Mutations in a helical minibinder against a Hymenobacter VapC toxin

The target was a VapC family toxin from a type II toxin-antitoxin system of Hymenobacter; the chain used may represent one domain of the protein. Toxins of this family are generally ribonucleases.

Target sequence: MGSEISPFLLVDSDVLIDWQRGIQQAAEQIAIVQRLSVPAVSVVTRMELIVGSQSREYQQRTEKLLRPFRVVQIDEQISLVANDLVTRFYLSSGLLLPDALIAATALVHRAPLLTKNQRDFQFIPELNVLPYPGAAS

Starting binder sequence: QEERRRARKRIRFQFKFLQALIKKYLKNIKEAGDDGDDGEEKEAKLRSAAREVMSELAEKAAEEEEEQ

The two are predicted to dock like this:
């Protein structure tokens, strides 16, 4: 049983959008990730960005944006964890399905999560939500 | 002067981010350390890359202090 685990950091869509817009904070943090590990996105995040595309041109921009990122698929373990998270946290904290799948991906892979909306995830035990300063203020 | 203050603030956040990332990955390596010597190699590579980034950030911070 090989334990060939490449460390990666899971990036949420809101940070990706900042990066796409050229926000320097996001660019600098993702550059650090690239030096130490692998930036990654959940396949859920990729699919959300794809279904939001209104033309082939926008879809191609999304694919180009994600080219330096590893896309992490959903497997059975991630599915089971996400189901448990929704069961536990939908009523109490409003955890939505895409966020549950993203959190489950991070938990199963023991990956840190970079998001602008730490409040959306901070209630989930064991999840490593990294610091991301808010607006430049 | 406002531009310099913003640059220094970003560099400080970059140090905090780097430290948090190193801490998480070192913890992960330790908890998977039943791989024997692979853990020591992964830790050495991580620390080497982190030292390089930390040095670059420190240089940038010094440049922002000396810019007149």
């Amino acid at each position: 049983m090989g334990s060939e685990i490449s460390p990666f950091l899971l990036v949420d869509s809101d940070v990706l959008i900042d990066w796409q817009r050229g926000i320097q904070q996001a660019a600098e943090q993702i550059a650090i990730v690239q030096r130490l590990s692998v930036p990654a996105v959940s396949v859920v995040t990729r699919m959300e960005l794809i279904v939001g595309s209104q033309s082939r041109e926008y879809q191609q921009r999304t694919e180009k944006l994600l080219r330096p990122f590893r896309v992490v698929q959903i497997d059975e373990q991630i599915s089971l964890v996400a189901n448990d998270l929704v069961t536990r946290f939908y009523l109490s904290s409003g955890l939505l399905l895409p966020d549950a799948l993203i959190a489950a991906t991070a938990l199963v892979h023991r990956a840190p999560l970079l998001t602008k909306n730490q409040r959306d995830f901070q209630f989930i035990p064991e999840l490593n939500v990294l610091p991301y300063p808010g607006a430049a203020s | 002067q406002e531009e310099r203050r913003r640059a220094r603030k970003r560099i400080r956040f970059q140090f905090k981010f780097l430290q948090a990332l190193i801490k998480k990955y070192l913890k992960n390596i330790k908890e998977a350390g039943d791989d024997g010597d692979d853990g020591e190699e992964k830790e050495a590579k991580l620390r080497s890359a982190a030292r390089e980034v930390m040095s670059e950030l420190a240089e940038k911070a010094a440049e922002e202090e000396e810019e007149q």

The site comprised a helical stretch of the target from Gln24 to Leu36, the strand residues Phe8 and Leu9, and loops that included Arg110, Pro112, Leu114 and the segment from Asn128 to Pro133. The 68-residue binder faced it with two helices. All structures and outcomes here were predicted by computer, and none was measured. Each variant was compared with the parent sequence, meaning the best design up to that point, and every mutation was made in the binder.

(1) F17L changed a residue of the first helix that lay among the target's Leu9, Gln29, Ile32, Val33, Leu114 and Leu130. Predicted affinity decreased sharply, and the model could not place the variant reliably. Leucine is hydrophobic too, but it is smaller and lacks a flat ring, so it probably could not fill this largely nonpolar pocket.

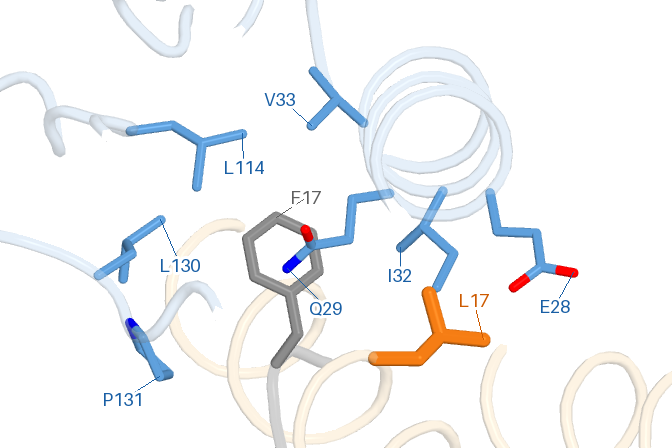
F17L laid onto the parent's pose near target Gln29, Ile32, Val33, Leu114 and Leu130, with the old side chain gray, the new one orange and target residues blue. Here and below, any dashes link polar atoms that lie close in one sampled model; the text counts only contacts that most of the models share.

(2) F13G removed a ring on the first helix that rested against the target's Pro133. The variant ranked lower, and its binding mode was uncertain. Glycine offers no side chain to cover a proline and also favors helix unwinding; either effect could have contributed.

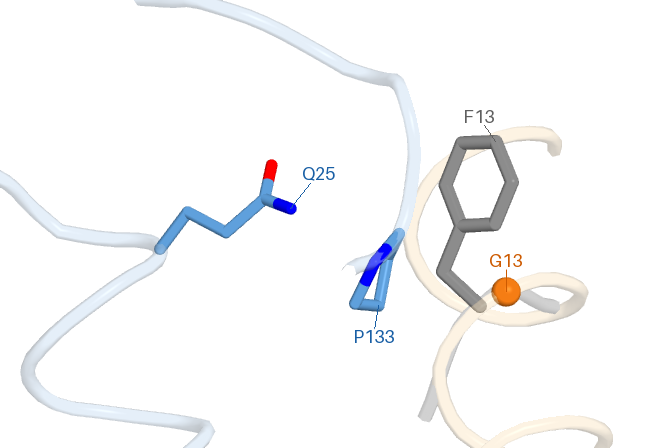
F13G beside target Gln25 and Pro133.

(3) A50S and E52N both fell on the second helix, where Ala50 grazed the target's Leu36 and Glu52 formed a salt bridge with its Arg35. The pair was predicted to destabilize the complex. No dependable structure emerged. Loss of the negative charge was a plausible cause, although both new residues are also poorer helix formers than the old ones.

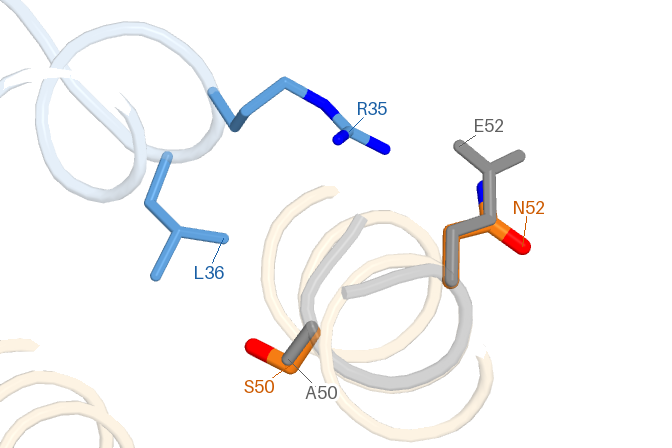
E52N and A50S near target Arg35 and Leu36.

(4) R10L was combined with A20G. Arg10 lay against the target's Gln24 and paired with its Glu28, while Ala20 touched its Pro131. By the model, this variant was much less likely to bind, and its position on the target was unresolved. Leucine cannot form a salt bridge and glycine lacks alanine's methyl group, but the two losses could not be weighed separately.

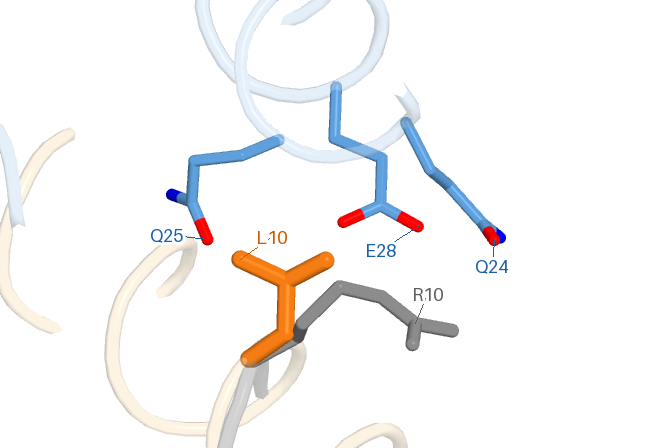
R10L superimposed on the parent's pose, with target Gln24, Gln25 and Glu28.

(5) A50V enlarged the residue at the edge of target Leu36, and E56F replaced another salt-bridge partner of target Arg35. Predicted affinity decreased. Val50 still only brushed Leu36, whereas Phe56 spread over the target's Glu28, Ala31, Ile32 and Arg35. On the first helix, Arg10 and Gln14 gained contacts with target Gln25, but Phe17 lost target Leu9, and Tyr25 lost target Pro7 and its hydrogen bond to the Phe8 backbone. The added packing apparently did not repay the missing ion pair and the shifts elsewhere.

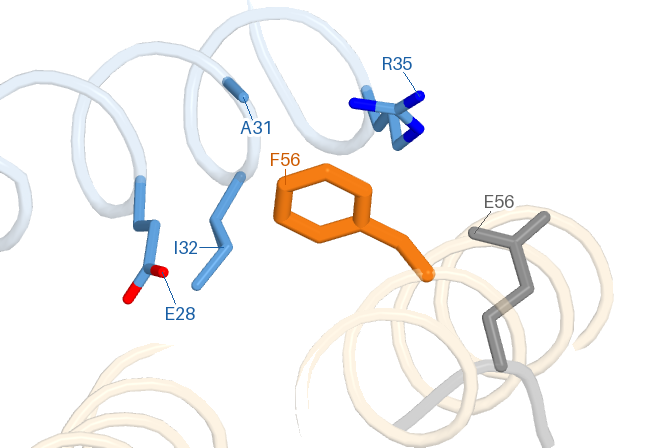
E56F with target Glu28, Ala31, Ile32 and Arg35.

(6) Q14M was paired with F17L. Gln14 hydrogen-bonded to the target's Glu28 and lay against its Ile32, and Phe17 occupied the nonpolar pocket. The variant ranked far lower, with no trustworthy placement. Because F17L alone had produced a large loss, little could be learned about methionine except that it did not rescue the design.

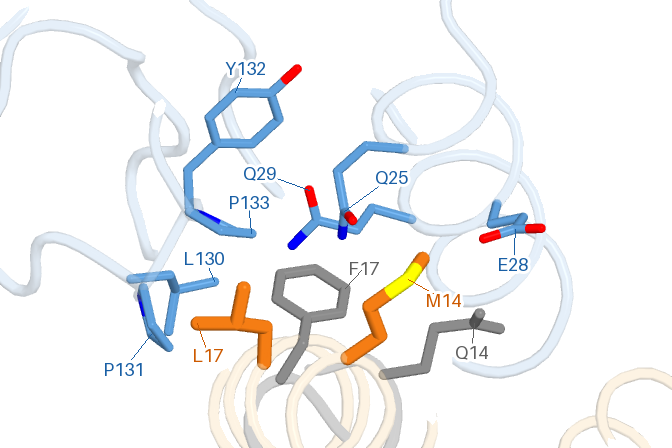
F17L and Q14M overlaid on the parent's pose, near target Gln25, Glu28, Gln29, Leu130 and Pro131.

(7) Y25M and E56Y altered one residue on each helix. Tyr25 packed against the target's Pro7, Ser37 and Pro112 and hydrogen-bonded to Ser37 and the Phe8 backbone; Glu56 paired with target Arg35. The model judged binding less likely. Met25 touched target Leu36 and Ser37 without hydrogen bonds, Tyr56 found no lasting partner, and Phe17 again slipped away from target Leu9. The lost salt bridge may have mattered, but its share could not be separated from that of the change at position 25.

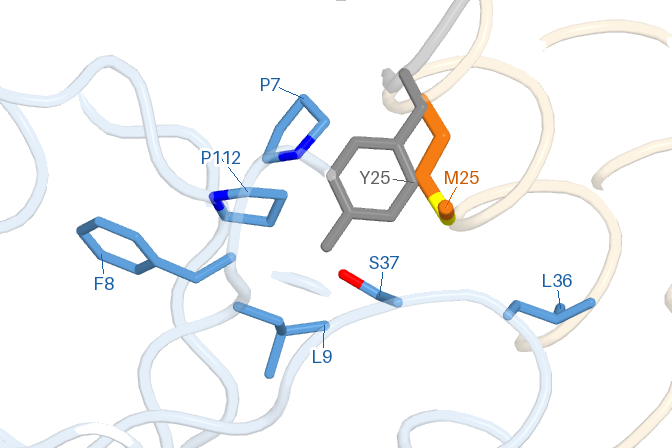
Y25M among target Pro7, Phe8, Leu9, Leu36, Ser37 and Pro112.

(8) Q14T shortened the polar residue that met the target's Glu28 and Ile32. The mutation was predicted to stabilize the complex, and the variant became the parent sequence. Thr14 hydrogen-bonded to both Gln25 and Glu28 of the target. In addition, Arg10 settled against target Gln25 and Lys60 formed a salt bridge with target Glu28, while Leu18 and Leu46 left target Leu36. The compact hydroxyl-bearing side chain probably allowed a better polar network around Glu28.

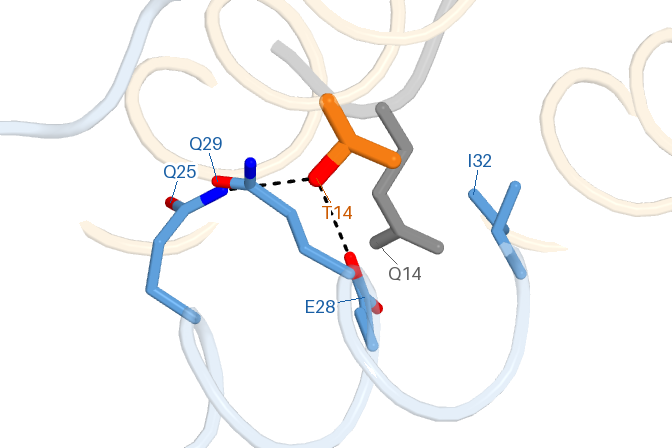
Q14T with target Gln25, Glu28, Gln29 and Ile32.

(9) F13M and V53I were introduced together. In the new parent, Phe13 covered the target's Pro131, Tyr132 and Pro133, and Val53 touched its Ile32 and Arg35. Predicted affinity increased, and both mutations were carried forward with Q14T. Met13 kept the loop contacts and also reached target Gln25, while Ile53 extended to target Leu36. A flexible chain and an extra methylene group may each have improved the fit, but neither was tested alone.

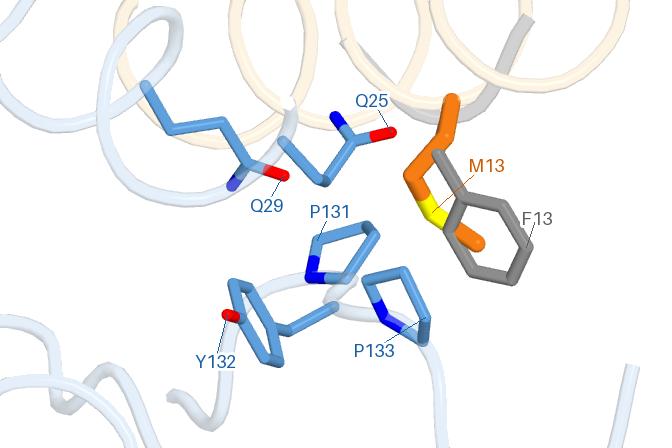
F13M with target Gln25, Gln29, Pro131, Tyr132 and Pro133.

(10) F15K changed a residue with no persistent target contact, and Y25K replaced the tyrosine that met the target's Pro7, Phe8, Ser37 and Pro112. The ranking was essentially unchanged, so the parent was retained. Lys15 stayed clear of the target, and Lys25 hydrogen-bonded to the backbone of target Leu36. Leu21 gained contact with Leu36 as well, while Lys24 lost its hydrogen bond to target Asn128. Despite its extensive contacts, the tyrosine thus appeared replaceable in this setting, perhaps because the new interactions compensated.

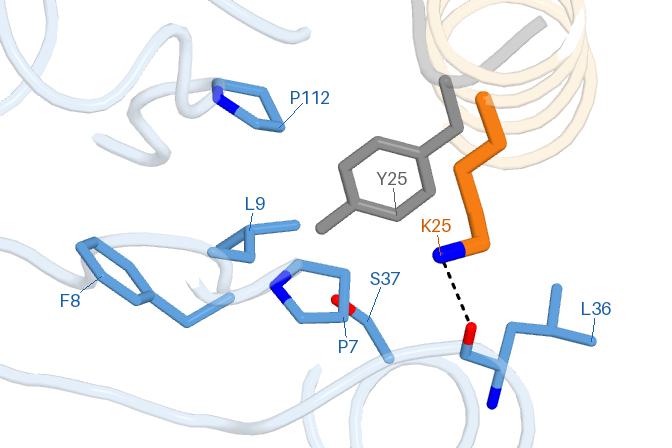
Y25K near target Pro7, Phe8, Leu9, Leu36, Ser37 and Pro112.

(11) K23Q and A32S involved Lys23, which had no stable partner on the target, and Ala32, which lightly touched target Arg110. Predicted affinity stayed about the same, and neither mutation was kept. The new residues made no sustained target contact, although Leu21 lost touch with target Leu130. Both positions were probably too peripheral for mild substitutions to matter.

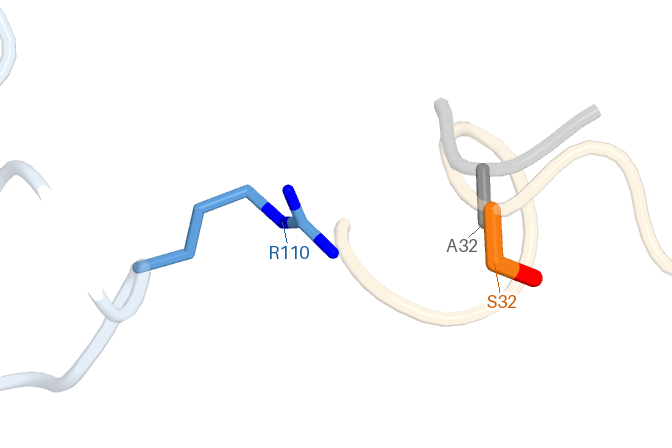
A32S beside target Arg110.

(12) A50P and E56A replaced the alanine bordering target Leu36 and the glutamate paired with target Arg35. The combination was predicted to destabilize the complex severely, and the model settled on no reliable arrangement. Proline lacks the amide hydrogen needed within a helix and may have distorted the second helix, while alanine could not maintain the salt bridge.

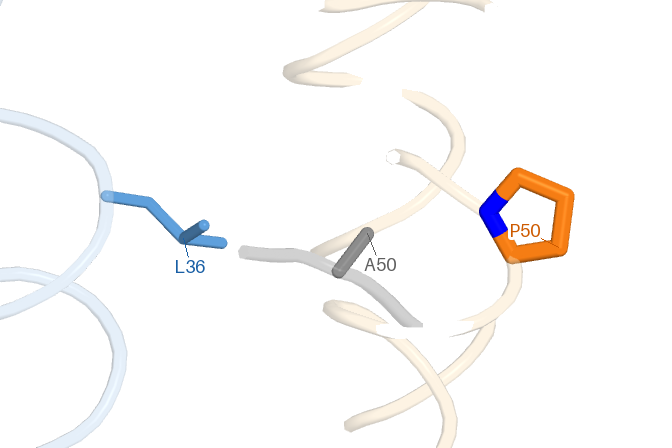
A50P placed onto the parent's pose, next to target Leu36.

(13) R10Y was combined with M13L. Arg10 by then packed against and hydrogen-bonded to the target's Gln24 and Gln25, besides pairing with its Glu28; Met13 spanned target Gln25 and Pro131 to Pro133. The variant ranked far below the parent, and its contacts could not be assigned with confidence. Tyrosine removed the positive charge, and branched leucine may have fitted the loop less well than methionine. As with R10L, the accompanying mutation prevented a firm attribution to the arginine.

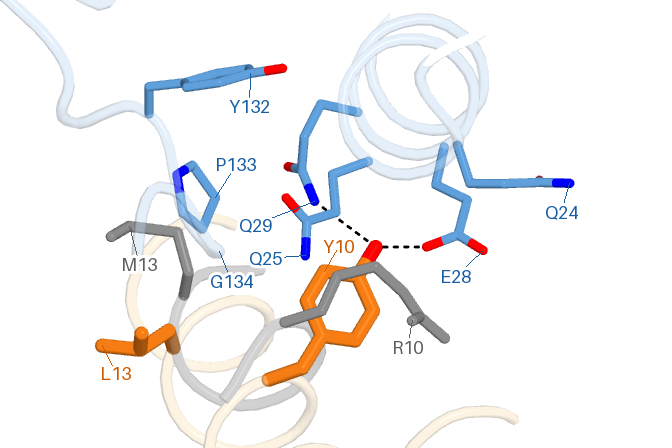
R10Y and M13L near target Gln24, Gln25, Glu28, Tyr132 and Pro133.

(14) K16V changed a lysine lying against the target's Pro131, and K45Q changed one without a regular target contact. By the model, binding was about as likely as before, and the parent stood. Val16 still touched Pro131, and Gln45 remained out of contact. This suggested that the carbon portion of residue 16 sufficed for the contact, with no strict need for a positive charge.

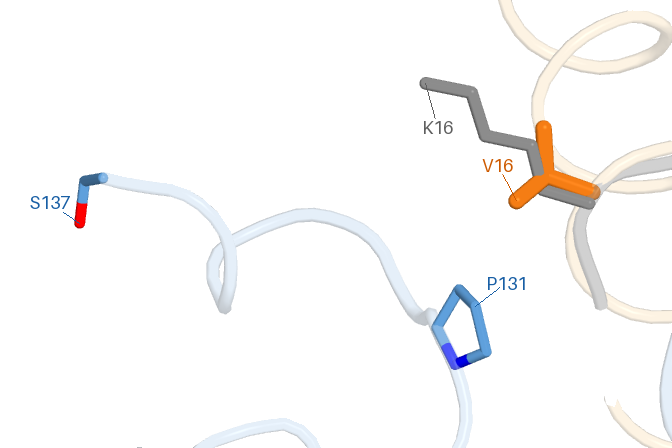
K16V with target Pro131 and Ser137.

(15) A20I enlarged the small residue facing the target's Pro131. Predicted affinity fell. Ile20 reached target Leu130 as well as Pro131, but Leu21 moved from Leu130 to target Pro112, Lys24 lost Pro112, and Arg10 lost a backbone hydrogen bond with target Gln25. The branched side chain seemed to crowd a close approach between helix and loop, gaining contact at its neighbors' expense.

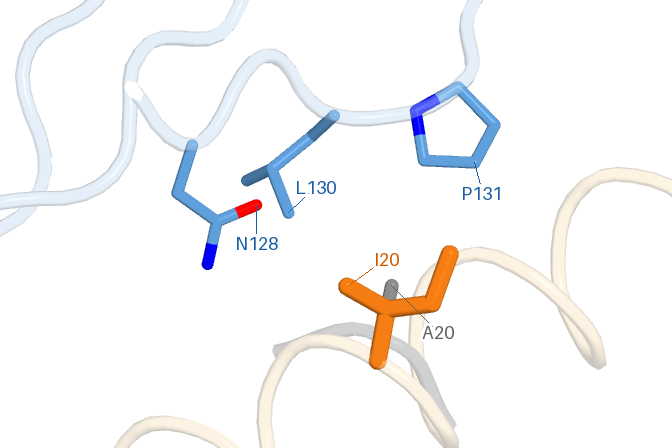
A20I with target Asn128, Leu130 and Pro131.

(16) K16E reversed the charge beside target Pro131, and L57Q replaced a leucine that skimmed target Glu28. This variant ranked lower than the parent. Glu16 still packed against Pro131, Gln57 made no consistent contact, and the hydrogen bonds from the Arg10 backbone to target Gln25 and from Lys24 to target Asn128 disappeared. Since valine had been tolerated at position 16, the new negative charge or the loss of Leu57 was a likelier cause than removal of the lysine, but the contacts did not settle the question.

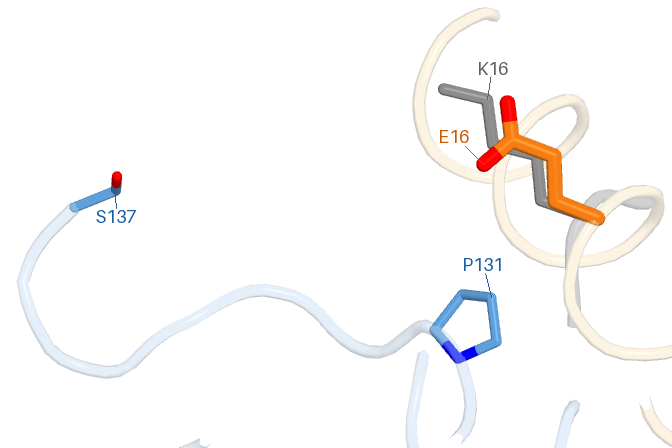
K16E near target Pro131 and Ser137.

(17) M13G removed the side chain that bridged the target's Gln25 and its Pro131 to Pro133 loop. The model made this variant far less likely to bind. Gly13 barely reached Pro133, while Lys24 lost its hydrogen bond to target Asn128 and Tyr25 left target Pro7. Together with F13G, this result suggested that position 13 needed a substantial side chain to hold the helix against the loop.

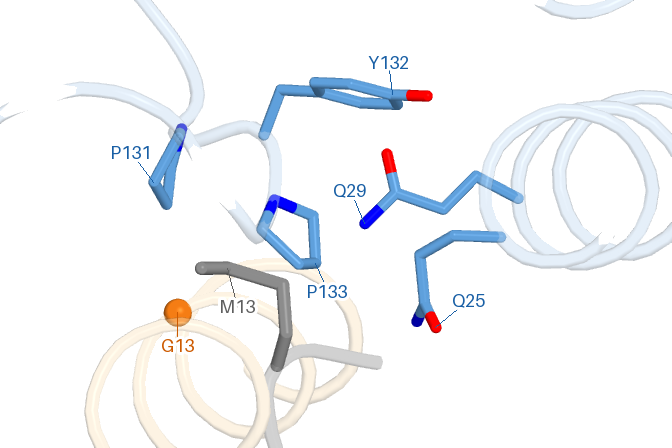
M13G with target Gln25, Gln29, Pro131, Tyr132 and Pro133.

The best design was variant 9, which carried F13M, Q14T and V53I. It ranked far above the starting binder, and its interface was predicted with confidence.

Final binder sequence: QEERRRARKRIRMTFKFLQALIKKYLKNIKEAGDDGDDGEEKEAKLRSAAREIMSELAEKAAEEEEEQ

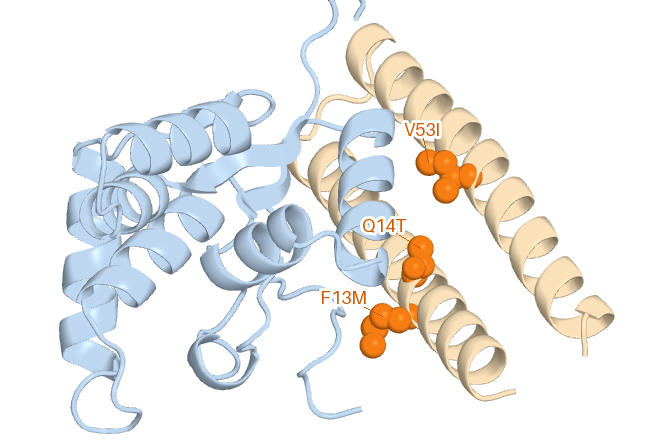
The whole final complex, with the target pale blue, the binder pale orange and the side chains that differ from the start as orange spheres.

For this target, the predictions favored a first helix with phenylalanine at binder position 17, filling the pocket lined by target Leu9, Ile32, Val33, Leu114 and Leu130, and a sizable nonpolar residue such as methionine at position 13, covering target Pro131 to Pro133. Around target Glu28 they favored polar partners: threonine at position 14, accompanied by Arg10 and Lys60. Alanine suited the close approach at position 20. On the second helix, the best design placed Ile53 against target Ile32, Arg35 and Leu36, and Glu56 opposite Arg35. Single mutations supported the preferences at positions 13, 14, 17 and 20, whereas the choice of methionine and the preferences at 10, 53 and 56 rested on paired changes.

The predictions argued against leucine at binder position 17, glycine at 13 and added bulk at 20. Every variant that replaced Arg10, Ala50 or Glu56 also ranked lower, though always with a second mutation present. Positions 15, 23, 32 and 45 tolerated the substitutions tried, as did 16 with valine and 25 with lysine. Additional contacts were not favored when they came at the cost of those already made by the first helix.